User: The target is a transposase zinc-ribbon domain-containing protein from Capnocytophaga, possibly just one domain of it. The site consists mostly of helices and loops, and the binder is a nanobody, numbered sequentially.

Target: MKLFKGQSLLEFTERFKTDLDCEEYLASLKWEDGYCCRKCGHKKYQVRKDFSRTCNICGDTESPTAGTLFHRLKFGLRKAFFICFEMTTTTKGLSASQVARRYEISRQTAHYFMQKVREAMKSSESHKMNDSV

Starting nanobody: QVQLQESGGGLVQPGGSLRLSCAASGSIKNIYSMGWYRQTPGNQRELVATIRPNGNANYADSLKGRFTISRENAENTVYLQMNSLKPEDTAIYYCKYKVLDGLALGLNYWGQGTQVTVSS

Predicted structure:
Amino acid sequence: MKLFKGQSLLEFTERFKTDLDCEEYLASLKWEDGYCCRKCGHKKYQVRKDFSRTCNICGDTESPTAGTLFHRLKFGLRKAFFICFEMTTTTKGLSASQVARRYEISRQTAHYFMQKVREAMKSSESHKMNDSV
Amino acid sequence: QVQLQESGGGLVQPGGSLRLSCAASGSIKNIYSMGWYRQTPGNQRELVATIRPNGNANYADSLKGRFTISRENAENTVYLQMNSLKPEDTAIYYCKYKVLDGLALGLNYWGQGTQVTVSS
């Protein structure tokens, strides 16, 4: 399942209207097979307003973003989703300066996040490609 | 491309035991969980057991005590030990690896399934 491929800009915009929409989407992917507490293995939980899961036994809270490139973002998650959409759907390079202006984040922050996206793109290709050409 | 190979299925009498194994061909990074699911005709796949990389395991309530999931870290192999098998355990058993990748969140690798038949 590719997060952003095959969607038009209009479809993407309608699907992800808020940071919470993005959190809900990530949660649906992470826990599509049910919840298992990362600390104790218990399967019962409470869902928080931001779609984090809190274990009913040990109290550990795992966010939808934990373990993903979206972990500990210094800017809104929806902005991150749009940056990923642009980077994966355009054939031309996107500069950190363009991203910074477009999404109202610092150039340093944009540069850092865009590097993380590029590394994740390489990693995704590695997982899928194991044949010689 | 990573492929999962299941083995260990077959025919067994009630009360018997089987050990399923699932090996991945290729390198998998950032494994979130590995698990076993089963499916009977006309029904949805149901969770049997999952295991996190740190060894924490979770089981379907009805199977607690009879089934044990384990893994070999160096080989990317996951096992399901099934004891005290009942006719109700008859199903196709699938292994699944779930990987968290920044662009392919929730990427799932499924095996082709192995038949387990428990009959008197």
């Amino acid at each position: 399942m590719k997060l952003f491929k095959g969607q038009s800009l209009l479809e993407f915009t309608e699907r992800f209207k808020t940071d919470l929409d993005c959190e809900e989407y990530l949660a649906s992917l992470k826990w599509e097979d049910g919840y298992c507490c990362r600390k104790c293995g218990h399967k019962k939980y409470q869902v928080r307003k931001d779609f984090s899961r809190t274990c009913n036994i040990c109290g550990d809270t795992e966010s939808p973003t934990a373990g993903t490139l979206f972990h500990r973002l210094k800017f809104g998650l929806r902005k991150a989703f749009f940056i990923c959409f642009e980077m994966t759907t355009t054939t031309k390079g996107l500069s950190a300066s363009q991203v910074a202006r477009r999404y109202e984040i610092s150039r340093q922050t944009a540069h850092y996040f865009m590097q993380k996206v590029r590394e994740a793109m390489k990693s995704s290709e590695s997982h899928k490609m194991n044949d010689s050409v | 491309q990573v492929q999962l190979q299941e083995s260990g299925g077959g025919l067994v009498q009630p009360g018997g035991s089987l050990r399923l194994s699932c090996a991945a061909s290729g390198s998998i990074k950032n494994i979130y969980s590995m698990g076993w699911y089963r499916q009977t005709p006309g029904n949805q796949r149901e969770l049997v057991a999952t295991i996190r990389p740190n060894g924490n395991a979770n089981y379907a309530d009805s199977l607690k005590g009879r089934f044990t999931i384990s893994r070999e870290n160096a080989e990317n192999t996951v096992y399901l030990q099934m004891n005290s098998l009942k006719p109700e355990d008859t199903a196709i058993y699938y292994c699944k690896y779930k990987v968290l990748d920044g662009l392919a969140l929730g990427l799932n690798y499924w095996g082709q399934g192995t038949q387990v038949t428990v009959s008197s």

How do they meet?

Advisor: All structures and binding outcomes here are computed, not measured. The binder's K96 and K98 form salt bridges with target D33 and E32, respectively, and its Y32 hydrogen-bonds to target W31 and E62. CDR2 follows the target from C36 to K43, while CDR3's L103 and L105 cover largely hydrophobic patches.

User: What does D101->S/G102->T do in CDR3?

Advisor: It roughly ties with the start in silico and is not kept. The binder shifts, but both positions still only graze the target, suggesting that the new hydroxyls add little.

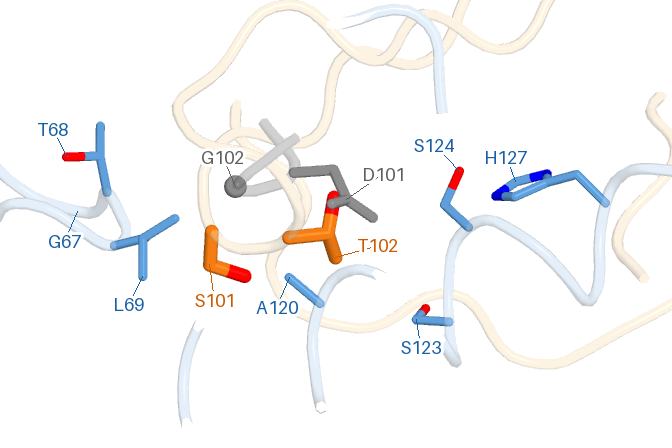
D101->S/G102->T, with old side chains gray, new ones orange and target residues, including G67, L69 and A120, blue. Here and below, any dashes link polar atoms that lie close in one sampled model; the text goes by what most predictions agree on, which may be fewer bonds.

User: And K29->Y/D101->S/G102->E?

Advisor: Predicted binding is again about the same, so the start stays. Binder position 29 has no steady contact either way. The new E102 meets target S124, but the shifted binder's L105 loses target T68.

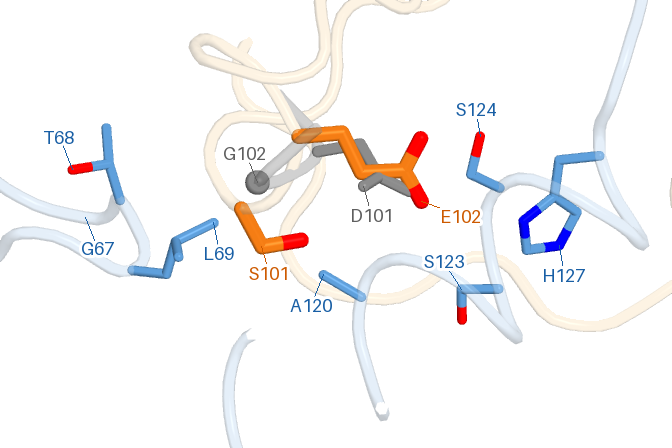
G102->E/D101->S near target G67, L69, A120 and S124.

User: What about Y32->I/N58->A, in CDR1 and CDR2?

Advisor: This mutant underperforms badly in silico and cannot be placed reliably on the target. Isoleucine cannot make the tyrosine side chain's hydrogen bonds, and alanine offers less than asparagine to target C36 and K43. Either loss could matter.

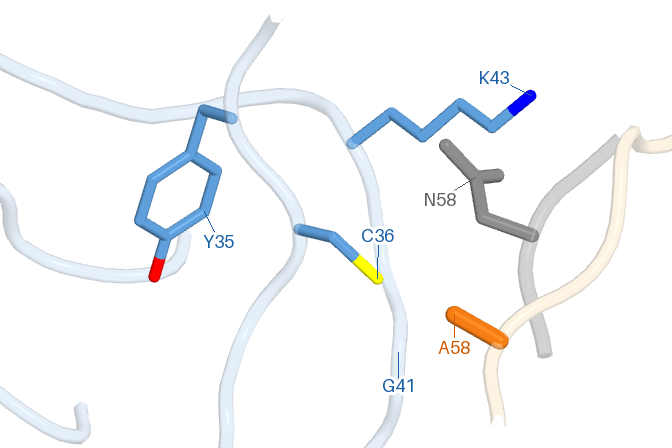
N58->A near target Y35, C36, G41 and K43.

User: How does K98->D/L103->Y fare in CDR3?

Advisor: It is predicted to bind far more weakly, with no dependable binding geometry. Aspartate would put a negative charge where lysine pairs with target E32, probably repelling it. Tyrosine may also fit poorly where leucine rests against target A120 and M121.

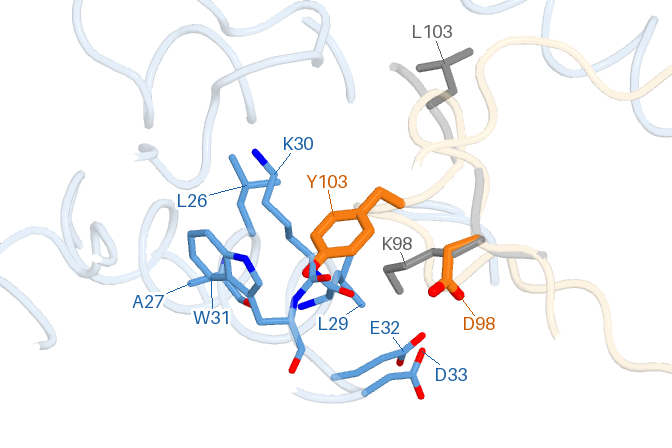
L103->Y/K98->D laid onto the earlier design's pose, near target L29, K30, E32 and D33.

User: What happens with N30->S/N58->Q?

Advisor: The modelled interface improves, making this the best design so far. Binder position 30, in CDR1, has no lasting contact before or after. The longer Q58 still lies against target C36 and K43 and adds a hydrogen bond to the G41 backbone. That reach plausibly helps, although binder Y59 loses its backbone bond to K43.

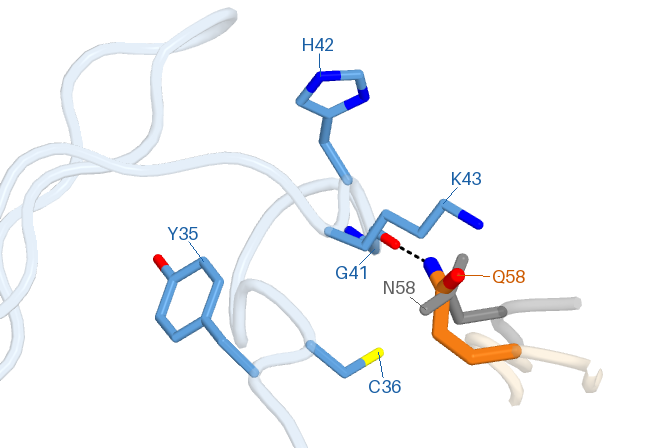
N58->Q near target C36, G41 and K43.

User: And L100->F/G106->S in CDR3?

Advisor: It is inferior by the score. F100 keeps target K30 and adds T68, while S106 settles against target L29. However, binder Y32 loses its hydrogen bond to target E62, and binder K98 its packing against E32, so the added bulk may disturb its neighbours.

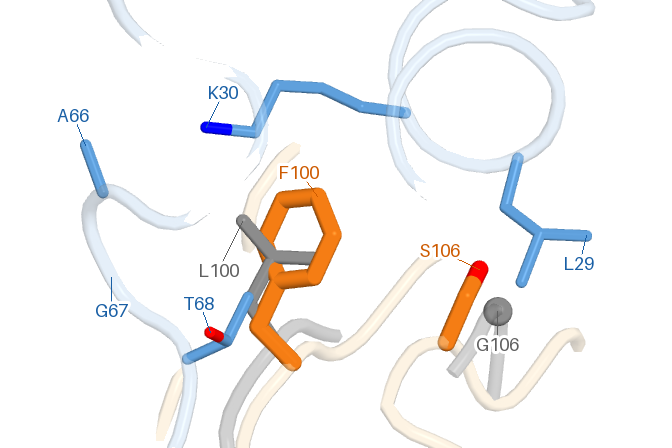
L100->F/G106->S near target L29, K30 and T68.

User: What of Q58->N/L107->M/N108->S?

Advisor: The modelled interface deteriorates. The shorter N58 keeps target K43 but gives up C36 and the G41 hydrogen bond. In CDR3, S108 only brushes target E32, to which asparagine hydrogen-bonds, and position 107 stays disengaged. The two shortened side chains are the likelier causes.

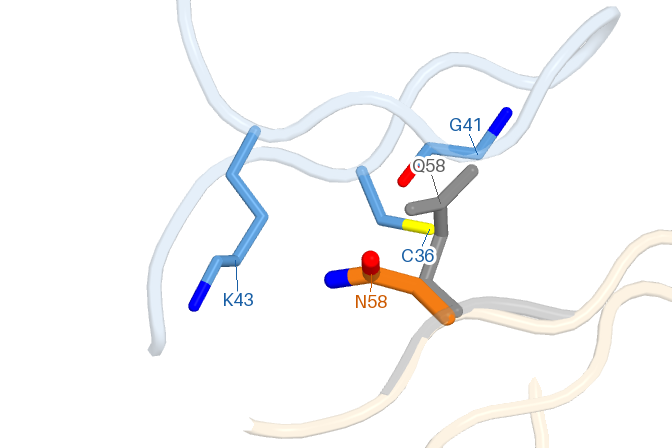
Q58->N, with the old binder laid onto the new pose, near target C36, G41 and K43.

User: What does L105->I/N108->L do?

Advisor: It is far inferior by the score, and its placement is uncertain. Isoleucine branches nearer the backbone and may fit poorly where leucine meets target L3, F4, L26 and L29. Leucine at binder position 108 also removes a hydrogen-bonding partner for the target's charged E32.

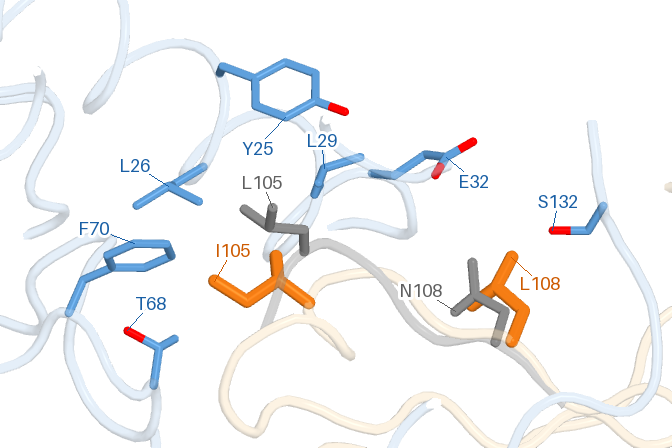
L105->I/N108->L near target L26, L29 and E32.

User: How about Y32->N/K98->Q/G102->L?

Advisor: Much weaker binding is predicted, and no convincing complex emerges. The binder loses the ring lying against target K30 and the charge paired with target E32, while leucine adds bulk near target L69 and A120. Their effects cannot be separated.

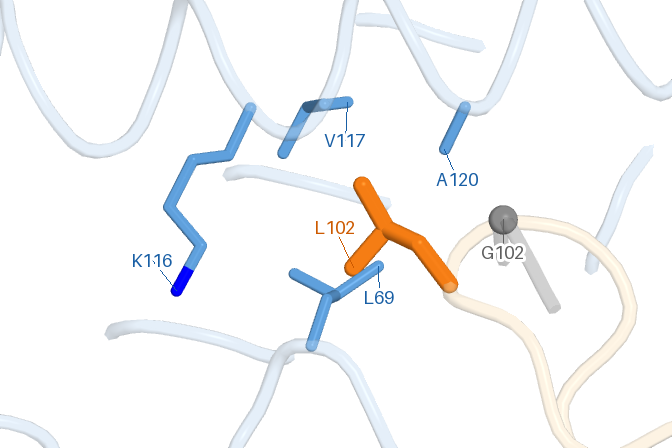
G102->L laid onto the earlier design's pose, near target L69, V117 and A120.

User: And Q58->N/A104->G/N108->S?

Advisor: This mutant heavily underperforms the best design so far in silico and has no trustworthy pose. Shortening binder positions 58 and 108 may again cost the hydrogen bonds to target G41 and E32. Binder A104 has no regular contact to lose, though glycine could loosen CDR3.

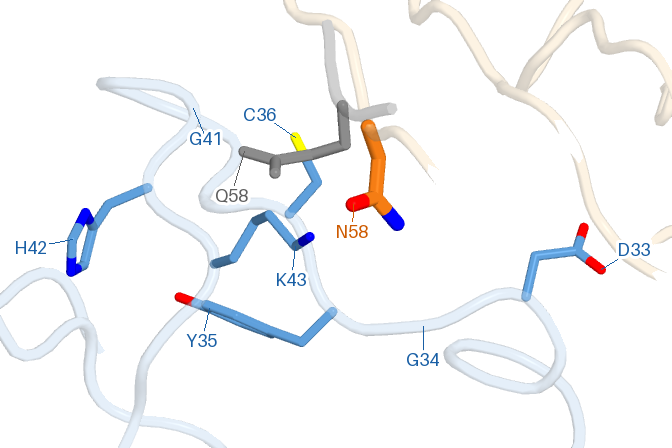
Q58->N near target Y35, C36, G41 and K43.

User: What comes of R52->F/A104->G/L105->P?

Advisor: It is predicted to bind more tightly and becomes the best design so far. In CDR2, phenylalanine lies against target G34 and C36, replacing arginine's C36 backbone hydrogen bond and R38 contact. G104 and P105 merely skim target L3, so leucine's hydrophobic contacts are largely gone. The binder shifts: its L47 and T50 engage target D33, and its N56 hydrogen-bonds to the G41 backbone, while its N54 releases R38. This new seating may outweigh the losses.

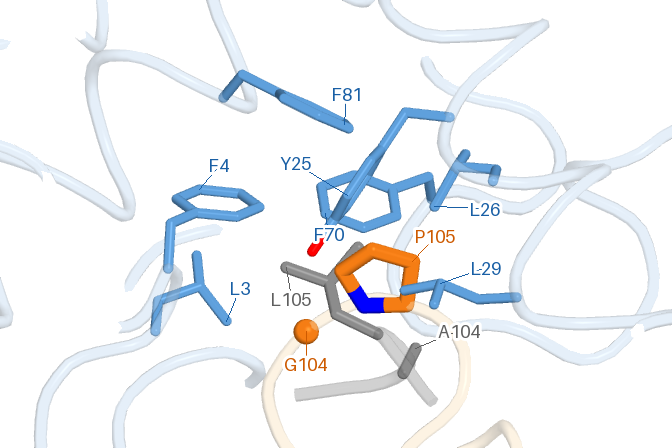
L105->P/A104->G near target L3, F4, L26 and L29.

User: What about D101->W/L103->F/L107->H in CDR3?

Advisor: The modelled interface deteriorates sharply. Where aspartate only grazes target G67, tryptophan reaches M1, A120 and S124. Binder position 103 trades target L3, A120 and M121 for M1, F4, F70 and C84, and position 107 remains free. The large rings seem to pull the binder out of place, as its T50, F52 and N56 lose their newly gained contacts.

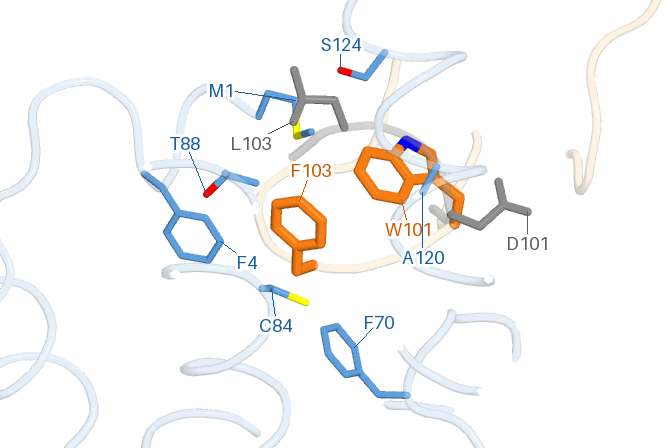
L103->F/D101->W, with the old binder laid onto the new pose, near target M1, F4, F70 and A120.

User: And F52->H/D101->E/L103->H?

Advisor: By the score, it is greatly inferior. H52 keeps target C36 but not G34, E101 still just brushes target G67, and H103 loses leucine's packing. The binder moves, and its L47 and T50 lose target D33. Histidine may be too polar to replace leucine against A120 and M121.

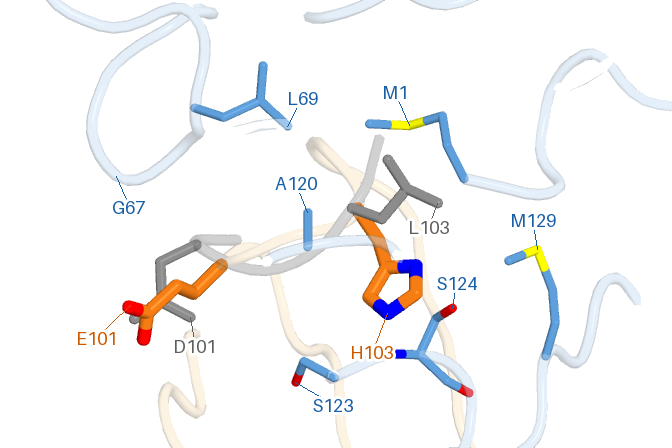
L103->H/D101->E near target G67, A120, S123 and S124.

User: How does S27->I/K29->S/N108->S do?

Advisor: It outperforms the best design so far in silico and replaces it. Neither CDR1 position holds the target before or after, and S108 drops the hydrogen bond to target E32. Elsewhere, binder D101 and L103 gain backbone-to-backbone hydrogen bonds with target G67 and L3, and binder L107 settles against L3. CDR3 may simply sit better. Since N108->S also appears in two losing mutants, it cannot take the credit alone.

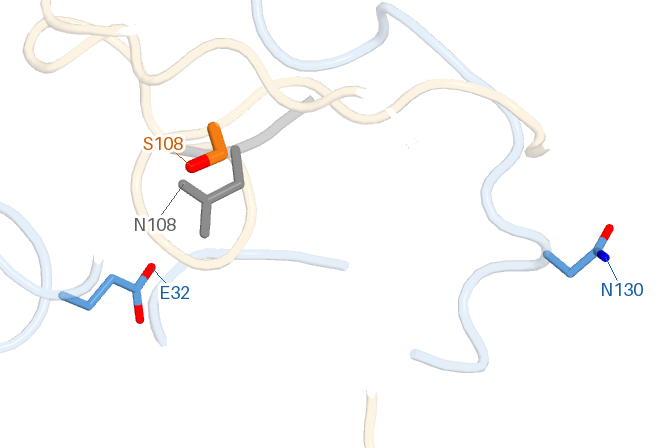
N108->S near target E32 and N130.

User: What does G104->N/Y109->K do in CDR3?

Advisor: Predicted binding is far weaker, with no reliable placement. Glycine, close to target L3 and S124, may permit a turn that asparagine hinders, and replacing tyrosine probably costs its hydrogen bond to the target's S123 backbone.

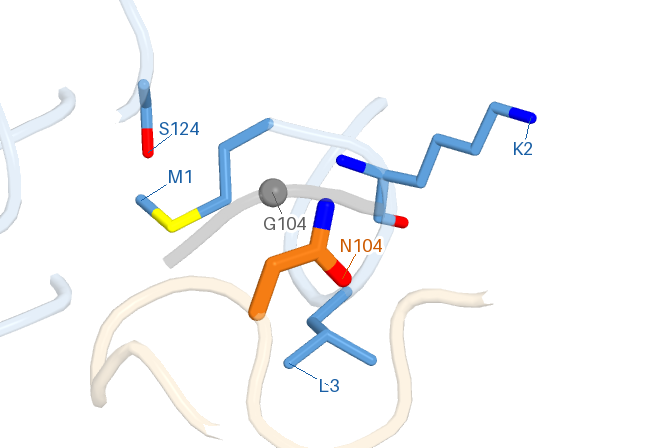
G104->N near target M1, K2, L3 and S124.

User: Which design is best overall?

Advisor: The one carrying S27->I/K29->S/N30->S/R52->F/N58->Q/A104->G/L105->P/N108->S. It is far superior to the start by the score, and its interface is predicted with confidence.

Final nanobody: QVQLQESGGGLVQPGGSLRLSCAASGIISSIYSMGWYRQTPGNQRELVATIFPNGNAQYADSLKGRFTISRENAENTVYLQMNSLKPEDTAIYYCKYKVLDGLGPGLSYWGQGTQVTVSS

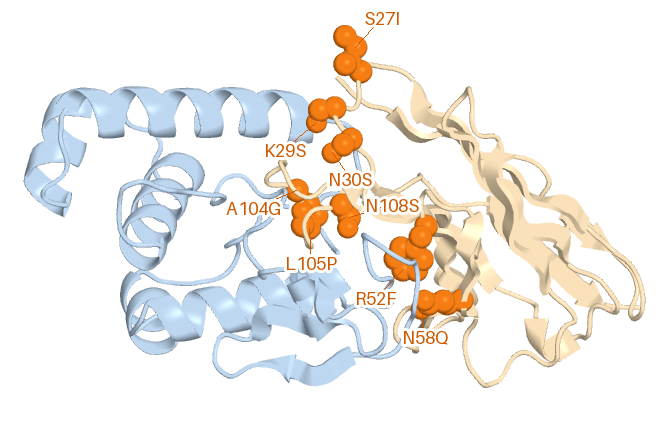
The whole final complex, with the target pale blue, the binder pale orange and side chains that differ from the start as orange spheres.

User: What does this target want from a binder?

Advisor: The predictions favor positive charges at binder positions 96 and 98, facing target E32 and D33, and a tyrosine at 32 against target K30 and W31. Binder Y37, L47 and T50 also surround D33. In CDR2, they favor phenylalanine at 52 over target G34 and C36, with amides at 56 and 58 bonding to the target backbone, preferably glutamine at 58.

In CDR3, they favor leucines at 100, 103 and 107, against target K30, A120 and L3 respectively, with glycine and proline at 104 and 105 and tyrosine at 109. They disfavor removing K98's charge, replacing Y32, putting histidine at 103, or adding large rings at 100, 101 or 103. Because the mutations come in groups, each single-position preference remains an inference.